# Side-chain changes in a minibinder against TsaE

The target was tRNA threonylcarbamoyladenosine biosynthesis protein TsaE, from Clostridia.

Target sequence: MRTLTLESLTEPRVEALGAHIAGTLFPGAFLALFGGLGAGKTTFTRALAAALGISDAASPTFTIVQEHEGTLPLFHFDAYRLASADELYAIGFDDYLARAGVIIMEWCENVPEALPRERLELHLVGSGMEPRAATLAAYGARYEAILETLEGFPA

Starting binder sequence: SEEVRKYKRKVGQYRRQIKVNIYFVIRDGRKGAPPEYILFLILDLIESIIKYLINLIRYIEALRRQ

Folding the sequences together gives this model.
Amino acid sequence: MRTLTLESLTEPRVEALGAHIAGTLFPGAFLALFGGLGAGKTTFTRALAAALGISDAASPTFTIVQEHEGTLPLFHFDAYRLASADELYAIGFDDYLARAGVIIMEWCENVPEALPRERLELHLVGSGMEPRAATLAAYGARYEAILETLEGFPA
Amino acid sequence: SEEVRKYKRKVGQYRRQIKVNIYFVIRDGRKGAPPEYILFLILDLIESIIKYLINLIRYIEALRRQ
Repeated sequence: MRTLTLESLTEPRVEALGAHIAGTLFPGAFLALFGGLGAGKTTFTRALAAALGISDAASPTFTIVQEHEGTLPLFHFDAYRLASADELYAIGFDDYLARAGVIIMEWCENVPEALPRERLELHLVGSGMEPRAATLAAYGARYEAILETLEGFPA
Repeated sequence: SEEVRKYKRKVGQYRRQIKVNIYFVIRDGRKGAPPEYILFLILDLIESIIKYLINLIRYIEALRRQ
């Protein structure tokens, strides 16, 4: 596991991070988003989706999962309403893992046991009008390579 | 054709969404959620079924044009 911390992220910089990471994705990639309400998870996700050619990426908090057709298939999960990882499996999470698209999951704090061993984690801290801090944690060589592409990413 | 593949993907998408919607109607019904909330969940389920059927019809039509 390797980490990279980016500080003083404005909203445009969070969007730029999302667009950057979109360019590094591959079939089967898993992105786990952490952070409280208003930390910027939706901003990041919309920018990532837009870079994949998806213009209507709204958080699926009520619907749990949305599927999008971009340059890669994108499966956007919001675990806010889930009580446990068991519920995630009950709605067919295995089927999504097997489809080899990109999975991005918000509110992963609710389902920590469901996260794949190899993954990219994004931990956003901050609220309101203030800049964010982002910590990326890469689990696995393919995700560590993504962190290498971010060396020199402007704050 | 691209049209056939598009509608096949949409059919699969909405079939999976129906499964999700059924799960939560049952879960929240068992928990005794208010009737208006359950109605909202059922309306979402109905919408997913309608989208599934629409895309299934379009898939069949696309196959006929092939």

All structures and binding outcomes here were predicted by computer, not measured.

## Around the target's Arg81 and Glu67

The first candidate changed the binder's aspartate 28 to threonine, and its predicted binding fell short of the starting design's. Asp28, on the first helix, had formed a salt bridge with the target's Arg81. With threonine, the binder could not be placed reliably, perhaps because a neutral side chain could not replace that charge pairing.

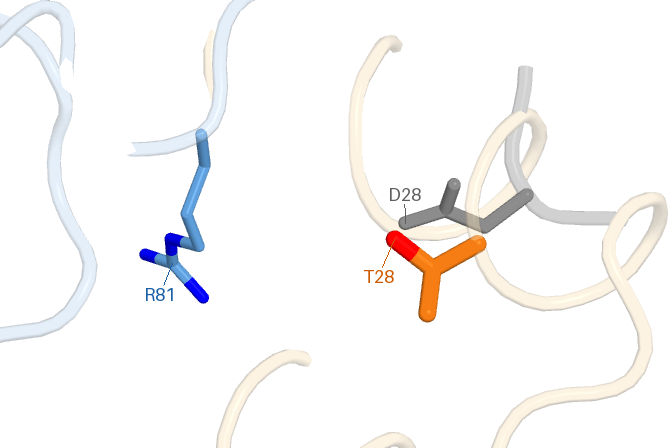
Aspartate 28 to threonine beside the target's Arg81, with the old side chain gray, the new one orange and the target blue. Only one of the repeated predictions is pictured each time, with dashes for its possible hydrogen bonds; a bond that most other predictions lack is treated as absent in the text.

With arginine 27 changed to glutamate, the binder likely ranked below the starting design. Arg27, also on the first helix, had made a salt bridge with the target's Glu87 and, despite their like charges, a hydrogen bond to the backbone of the target's Arg81. No dependable complex emerged with glutamate, whose side chain would plausibly repel Glu87.

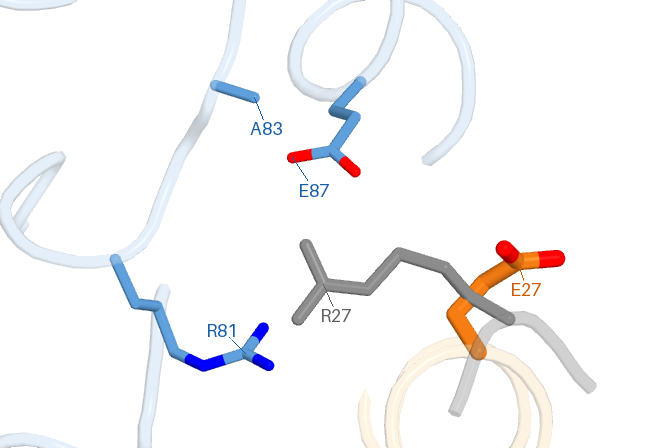
Arginine 27 to glutamate, with the target's Arg81, Ala83 and Glu87.

Changing arginine 27 to tyrosine gave a worse predicted binder, with no clear placement on the target. Tyrosine offered bulk and a hydroxyl group, but probably could not stand in for a flexible, positive side chain beside the target's Glu87.

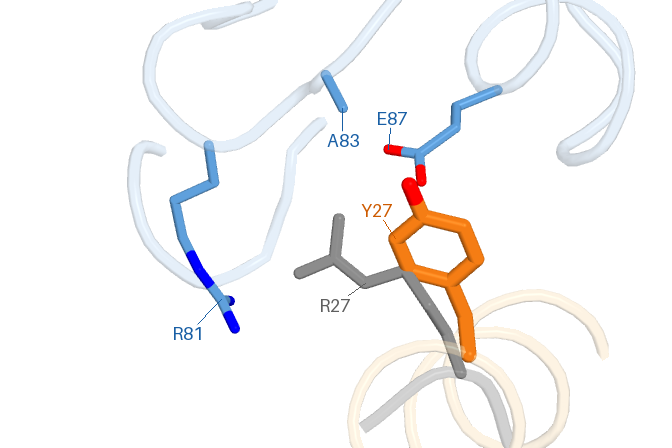
Arginine 27 to tyrosine, overlaid on the earlier design's pose, with the target's Arg81, Ala83 and Glu87.

The candidate changing glutamine 13 to histidine was predicted to underperform the starting design. Gln13, on the first helix, had rested against the target's Glu67. The new complex was uncertain, but a rigid ring may have fitted that spot less easily than a flexible amide side chain.

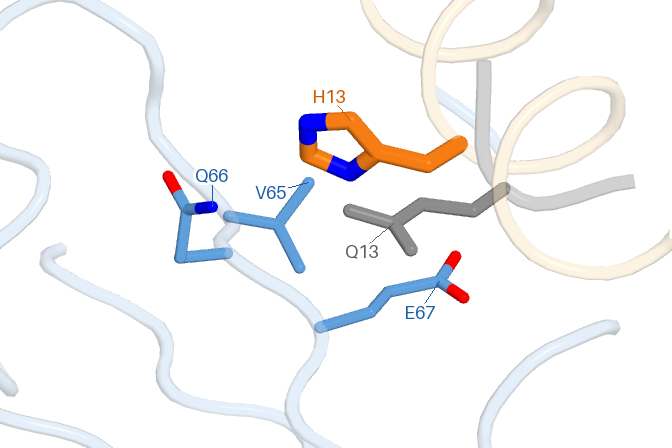
Glutamine 13 to histidine, near the target's Val65, Gln66 and Glu67.

With tyrosine 37 changed to lysine on the second helix, the binder likely ranked below the starting design. Tyr37 had packed against the target's Phe62 and hydrogen-bonded to its Arg81. Lysine left the binding mode unresolved; losing the ring and adding a positive charge near Arg81 could both have contributed.

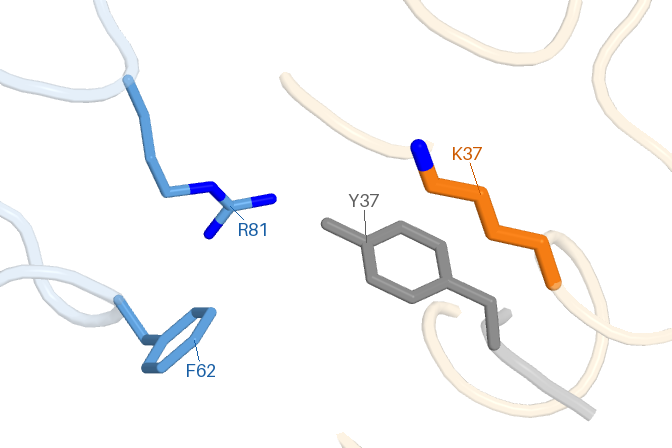
Tyrosine 37 to lysine, with the target's Phe62 and Arg81.

## The first helix along the target's Glu69, Glu87 and Ile91

Changing arginine 9 to leucine made little difference to predicted binding. Arg9 had both packed against the target's Glu69 and formed a salt bridge with it. Leucine kept only the packing, while the binder's Arg5 took up a salt bridge to Glu69, possibly offsetting the loss. The change was not kept.

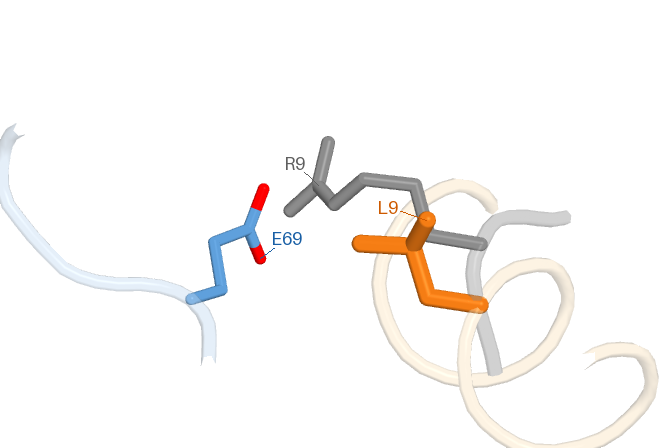
Arginine 9 to leucine, beside the target's Glu69.

The candidate changing arginine 27 to glutamine trailed the starting design in computed binding. It yielded no trustworthy complex. Glutamine could still donate hydrogen bonds, so the result suggested that arginine's reach or its charge pairing with the target's Glu87 mattered.

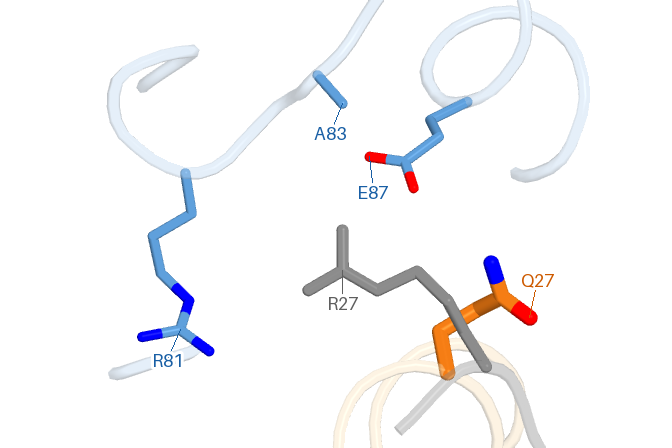
Arginine 27 to glutamine, with the target's Arg81, Ala83 and Glu87.

With valine 20 changed to methionine, the binder likely ranked alongside the starting design, which remained the best design so far. Both side chains lay against the target's Ile64 and Ile91, but the binder shifted. Its Leu41 gained packing on the target's Arg81, and its Asp44 a salt bridge to that residue. Meanwhile its Arg16 moved away from the target's Tyr96 and Arg99, and its Gln17 lost a hydrogen bond to the target's Thr63 backbone. These gains and losses may have cancelled.

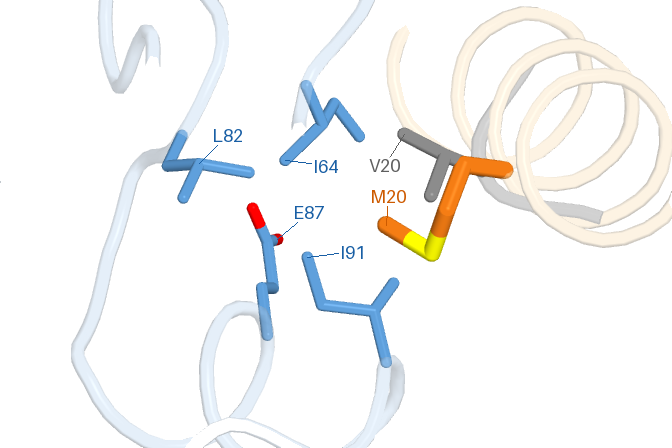
Valine 20 to methionine, with the old binder overlaid on the new pose and the target's Ile64, Leu82, Glu87 and Ile91.

Changing arginine 9 to phenylalanine produced a better predicted binder. The salt bridge to the target's Glu69 disappeared, but the ring lay across the target's Glu67, His68 and Glu69. This broader packing apparently outweighed losing both the bridge and the contact between the binder's Asp44 and the target's Phe62. The candidate became the best design so far, and Phe9 was carried forward.

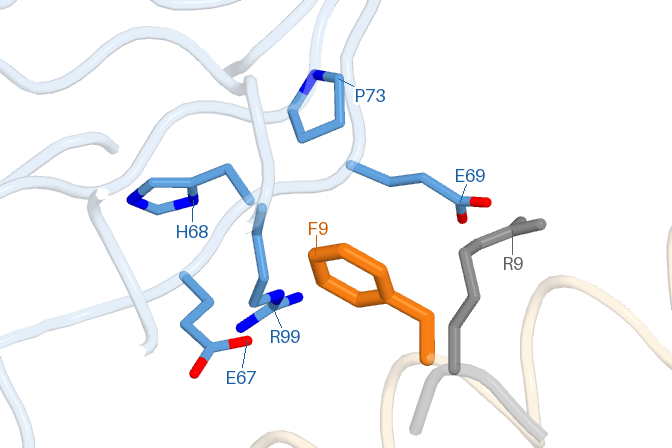
Arginine 9 to phenylalanine, with the target's Glu67, His68, Glu69, Pro73 and Arg99.

The candidate changing glutamine 17 to threonine was predicted to underperform the Phe9 design. Gln17 had packed against the target's Thr63 and hydrogen-bonded to its backbone, whereas threonine, probably too short, only grazed it. The binder's Phe24 and Arg27 gained packing on the target's Ile91 and Glu87, respectively. However, the binder's Arg16 and Lys19 lost theirs on the target's Tyr96 and Ile91, and the binder's Tyr23 lost a hydrogen bond to Glu87.

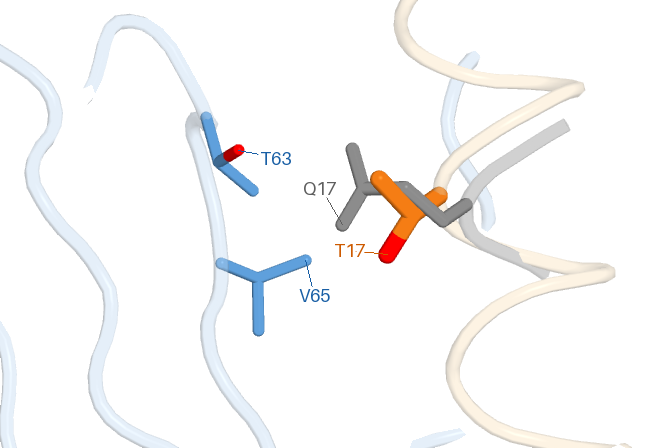
Glutamine 17 to threonine, near the target's Thr63 and Val65.

With phenylalanine 9 changed to asparagine, the binder likely ranked below the best design so far. The small polar side chain merely brushed the target's Glu69, where the ring had spanned Glu67 to Glu69. New packing of the binder's Phe40 against the target's Phe62 seemingly did not compensate.

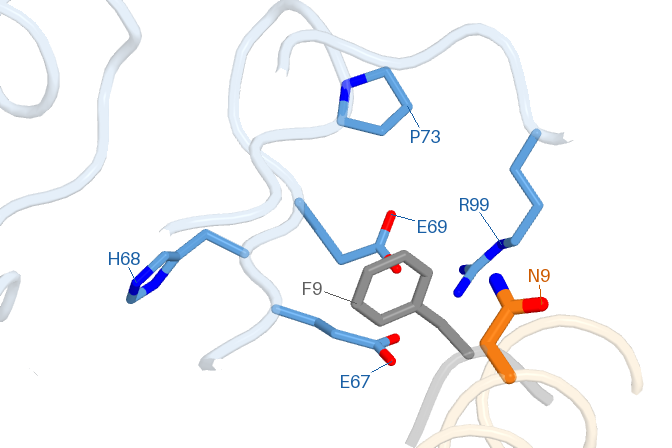
Phenylalanine 9 to asparagine, with the target's Glu67, His68, Glu69, Pro73 and Arg99.

Changing arginine 27 to asparagine weakened predicted binding. Asn27 hydrogen-bonded to the target's Glu87, probably a poor exchange for the salt bridge and the bond to the target's Arg81 backbone. Elsewhere on the binder, Lys31 picked up a salt bridge to Glu87, and Phe24 and Phe40 added packing. Against that, its Arg16, Gln17 and Lys19 lost interactions with the target's Tyr96, Thr63 and Ile91, respectively.

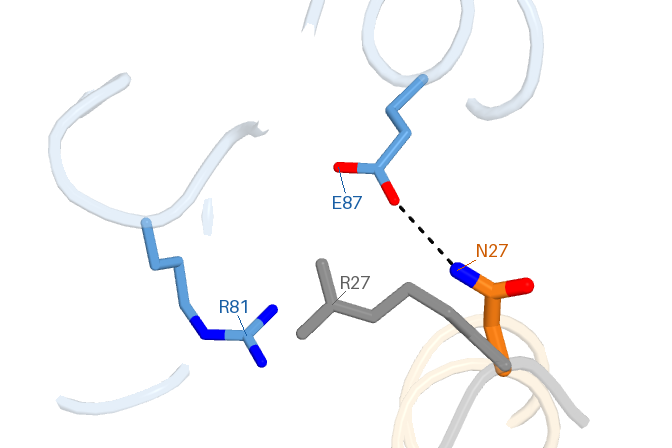
Arginine 27 to asparagine, with the target's Arg81 and Glu87.

The candidate changing arginine 16 to phenylalanine fell far behind the best design so far in predicted binding. Arg16 had formed a salt bridge with the target's Glu67 and leaned on its Tyr96, though close to its positive Arg99. Phenylalanine gave no reliable complex, suggesting that the salt bridge was worth more than any relief from repulsion, or that the ring did not fit.

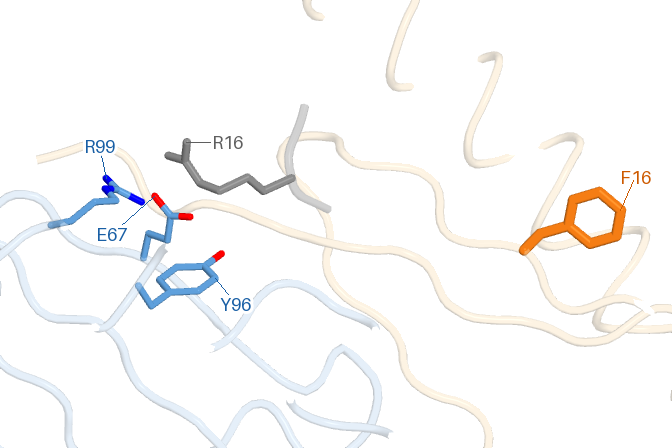
Arginine 16 to phenylalanine, overlaid on the earlier design's pose, with the target's Glu67, Tyr96 and Arg99.

With phenylalanine 9 changed to valine, the binder likely ranked far below the best design so far. Its placement became uncertain. Valine, though hydrophobic, was probably too small to cover the target's Glu67 to Glu69, and its branching near the backbone may have suited the helix poorly.

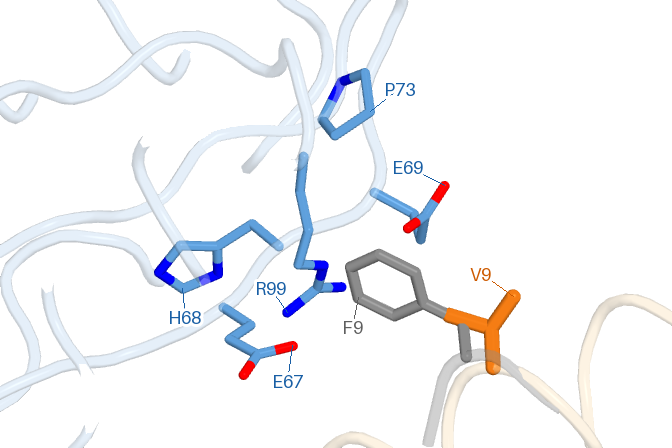
Phenylalanine 9 to valine, with the target's Glu67, His68, Glu69, Pro73 and Arg99.

Changing valine 20 to isoleucine improved predicted binding, and Ile20 joined Phe9 in the best design so far. Its partners were still the target's Ile64 and Ile91, so the contacts alone did not explain the gain. One extra carbon may have filled the space more snugly, without the shift seen with the longer methionine.

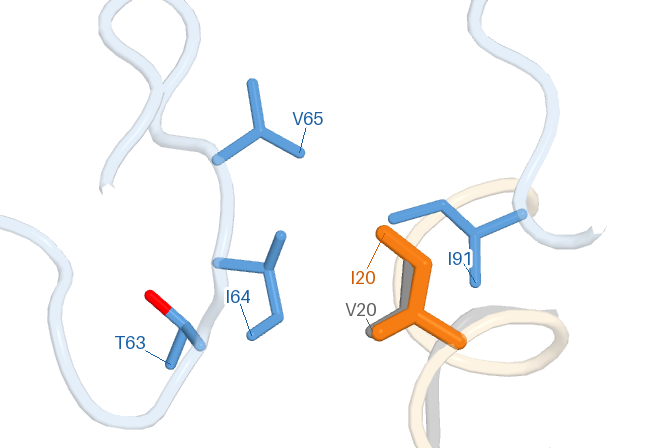
Valine 20 to isoleucine, among the target's Thr63, Ile64, Val65 and Ile91.

## From the tip of the first helix into the second

The candidate changing glycine 29 to threonine roughly matched the best design so far in predicted binding. Neither residue made a consistent contact with the target, which probably explained the tolerance. The binder's Arg5 gained packing against the target's Glu69 without evident benefit, and Gly29 was retained.

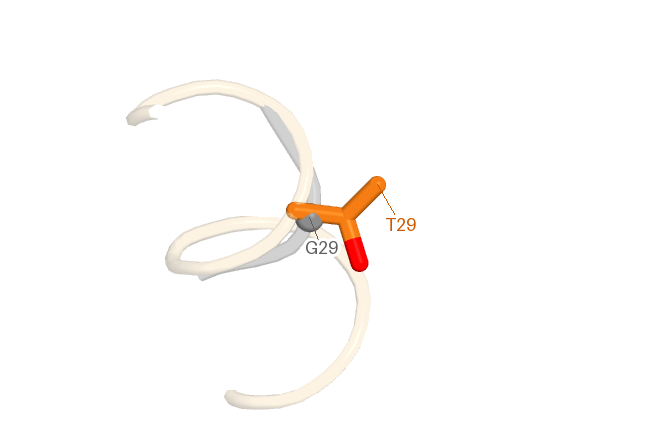
Glycine 29 to threonine, with no target residue close enough to draw.

With aspartate 44 changed to leucine on the second helix, the binder likely ranked far above the best design so far, and the change was kept. In the preceding design, Asp44 had again lain against the target's Phe62. Leucine only skimmed that ring, while the binder's Tyr37 regained the packing on it seen in the starting design. These contacts did not account for so large a gain. Leucine may have steadied the helix, or spared the cost of holding a charge beside a nonpolar ring.

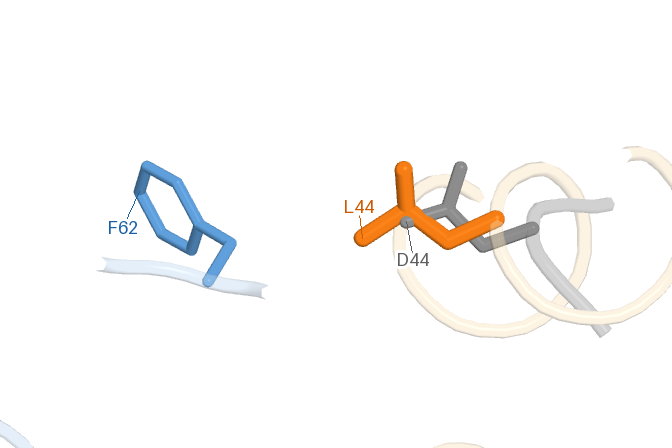
Aspartate 44 to leucine, beside the target's Phe62.

## The whole interface

The best design overall combined arginine 9 to phenylalanine, valine 20 to isoleucine and aspartate 44 to leucine. Its predicted binding was far better than the starting design's, and its interface was modelled with confidence.

Final binder sequence: SEEVRKYKFKVGQYRRQIKINIYFVIRDGRKGAPPEYILFLILLLIESIIKYLINLIRYIEALRRQ

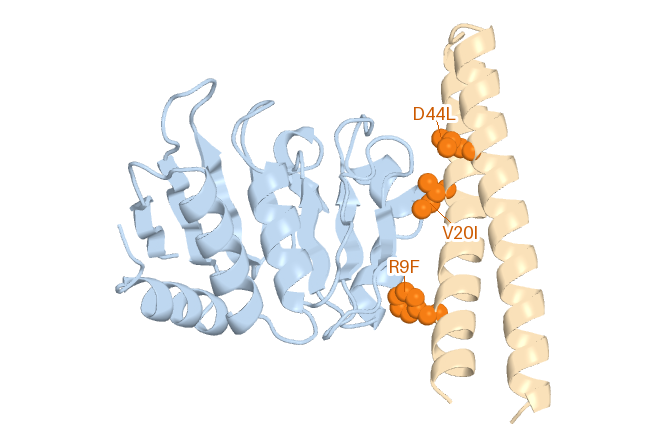
The final complex, with the target pale blue, the binder pale orange and side chains that differ from the start as orange spheres.

On the binder's first helix, the predictions favored a broad aromatic ring at position 9 over the target's Glu67 to Glu69, and isoleucine at position 20 against the target's Ile64 and Ile91. The binder's Tyr23 and Phe24 extended that packing, though neither was varied. On its second helix, Tyr37 and the untested Phe40 met the target's Phe62, and leucine was much preferred to aspartate at position 44.

The predictions also favored keeping the binder's polar contacts: Arg16, Arg27 and Asp28 opposite the target's Glu67, Glu87 and Arg81, and glutamines at positions 13 and 17 reaching the target's Glu67 and Thr63. They disfavored neutralizing those charges, reversing the one at position 27, shortening the side chain at 9 or 17, and placing histidine at 13 or lysine at 37.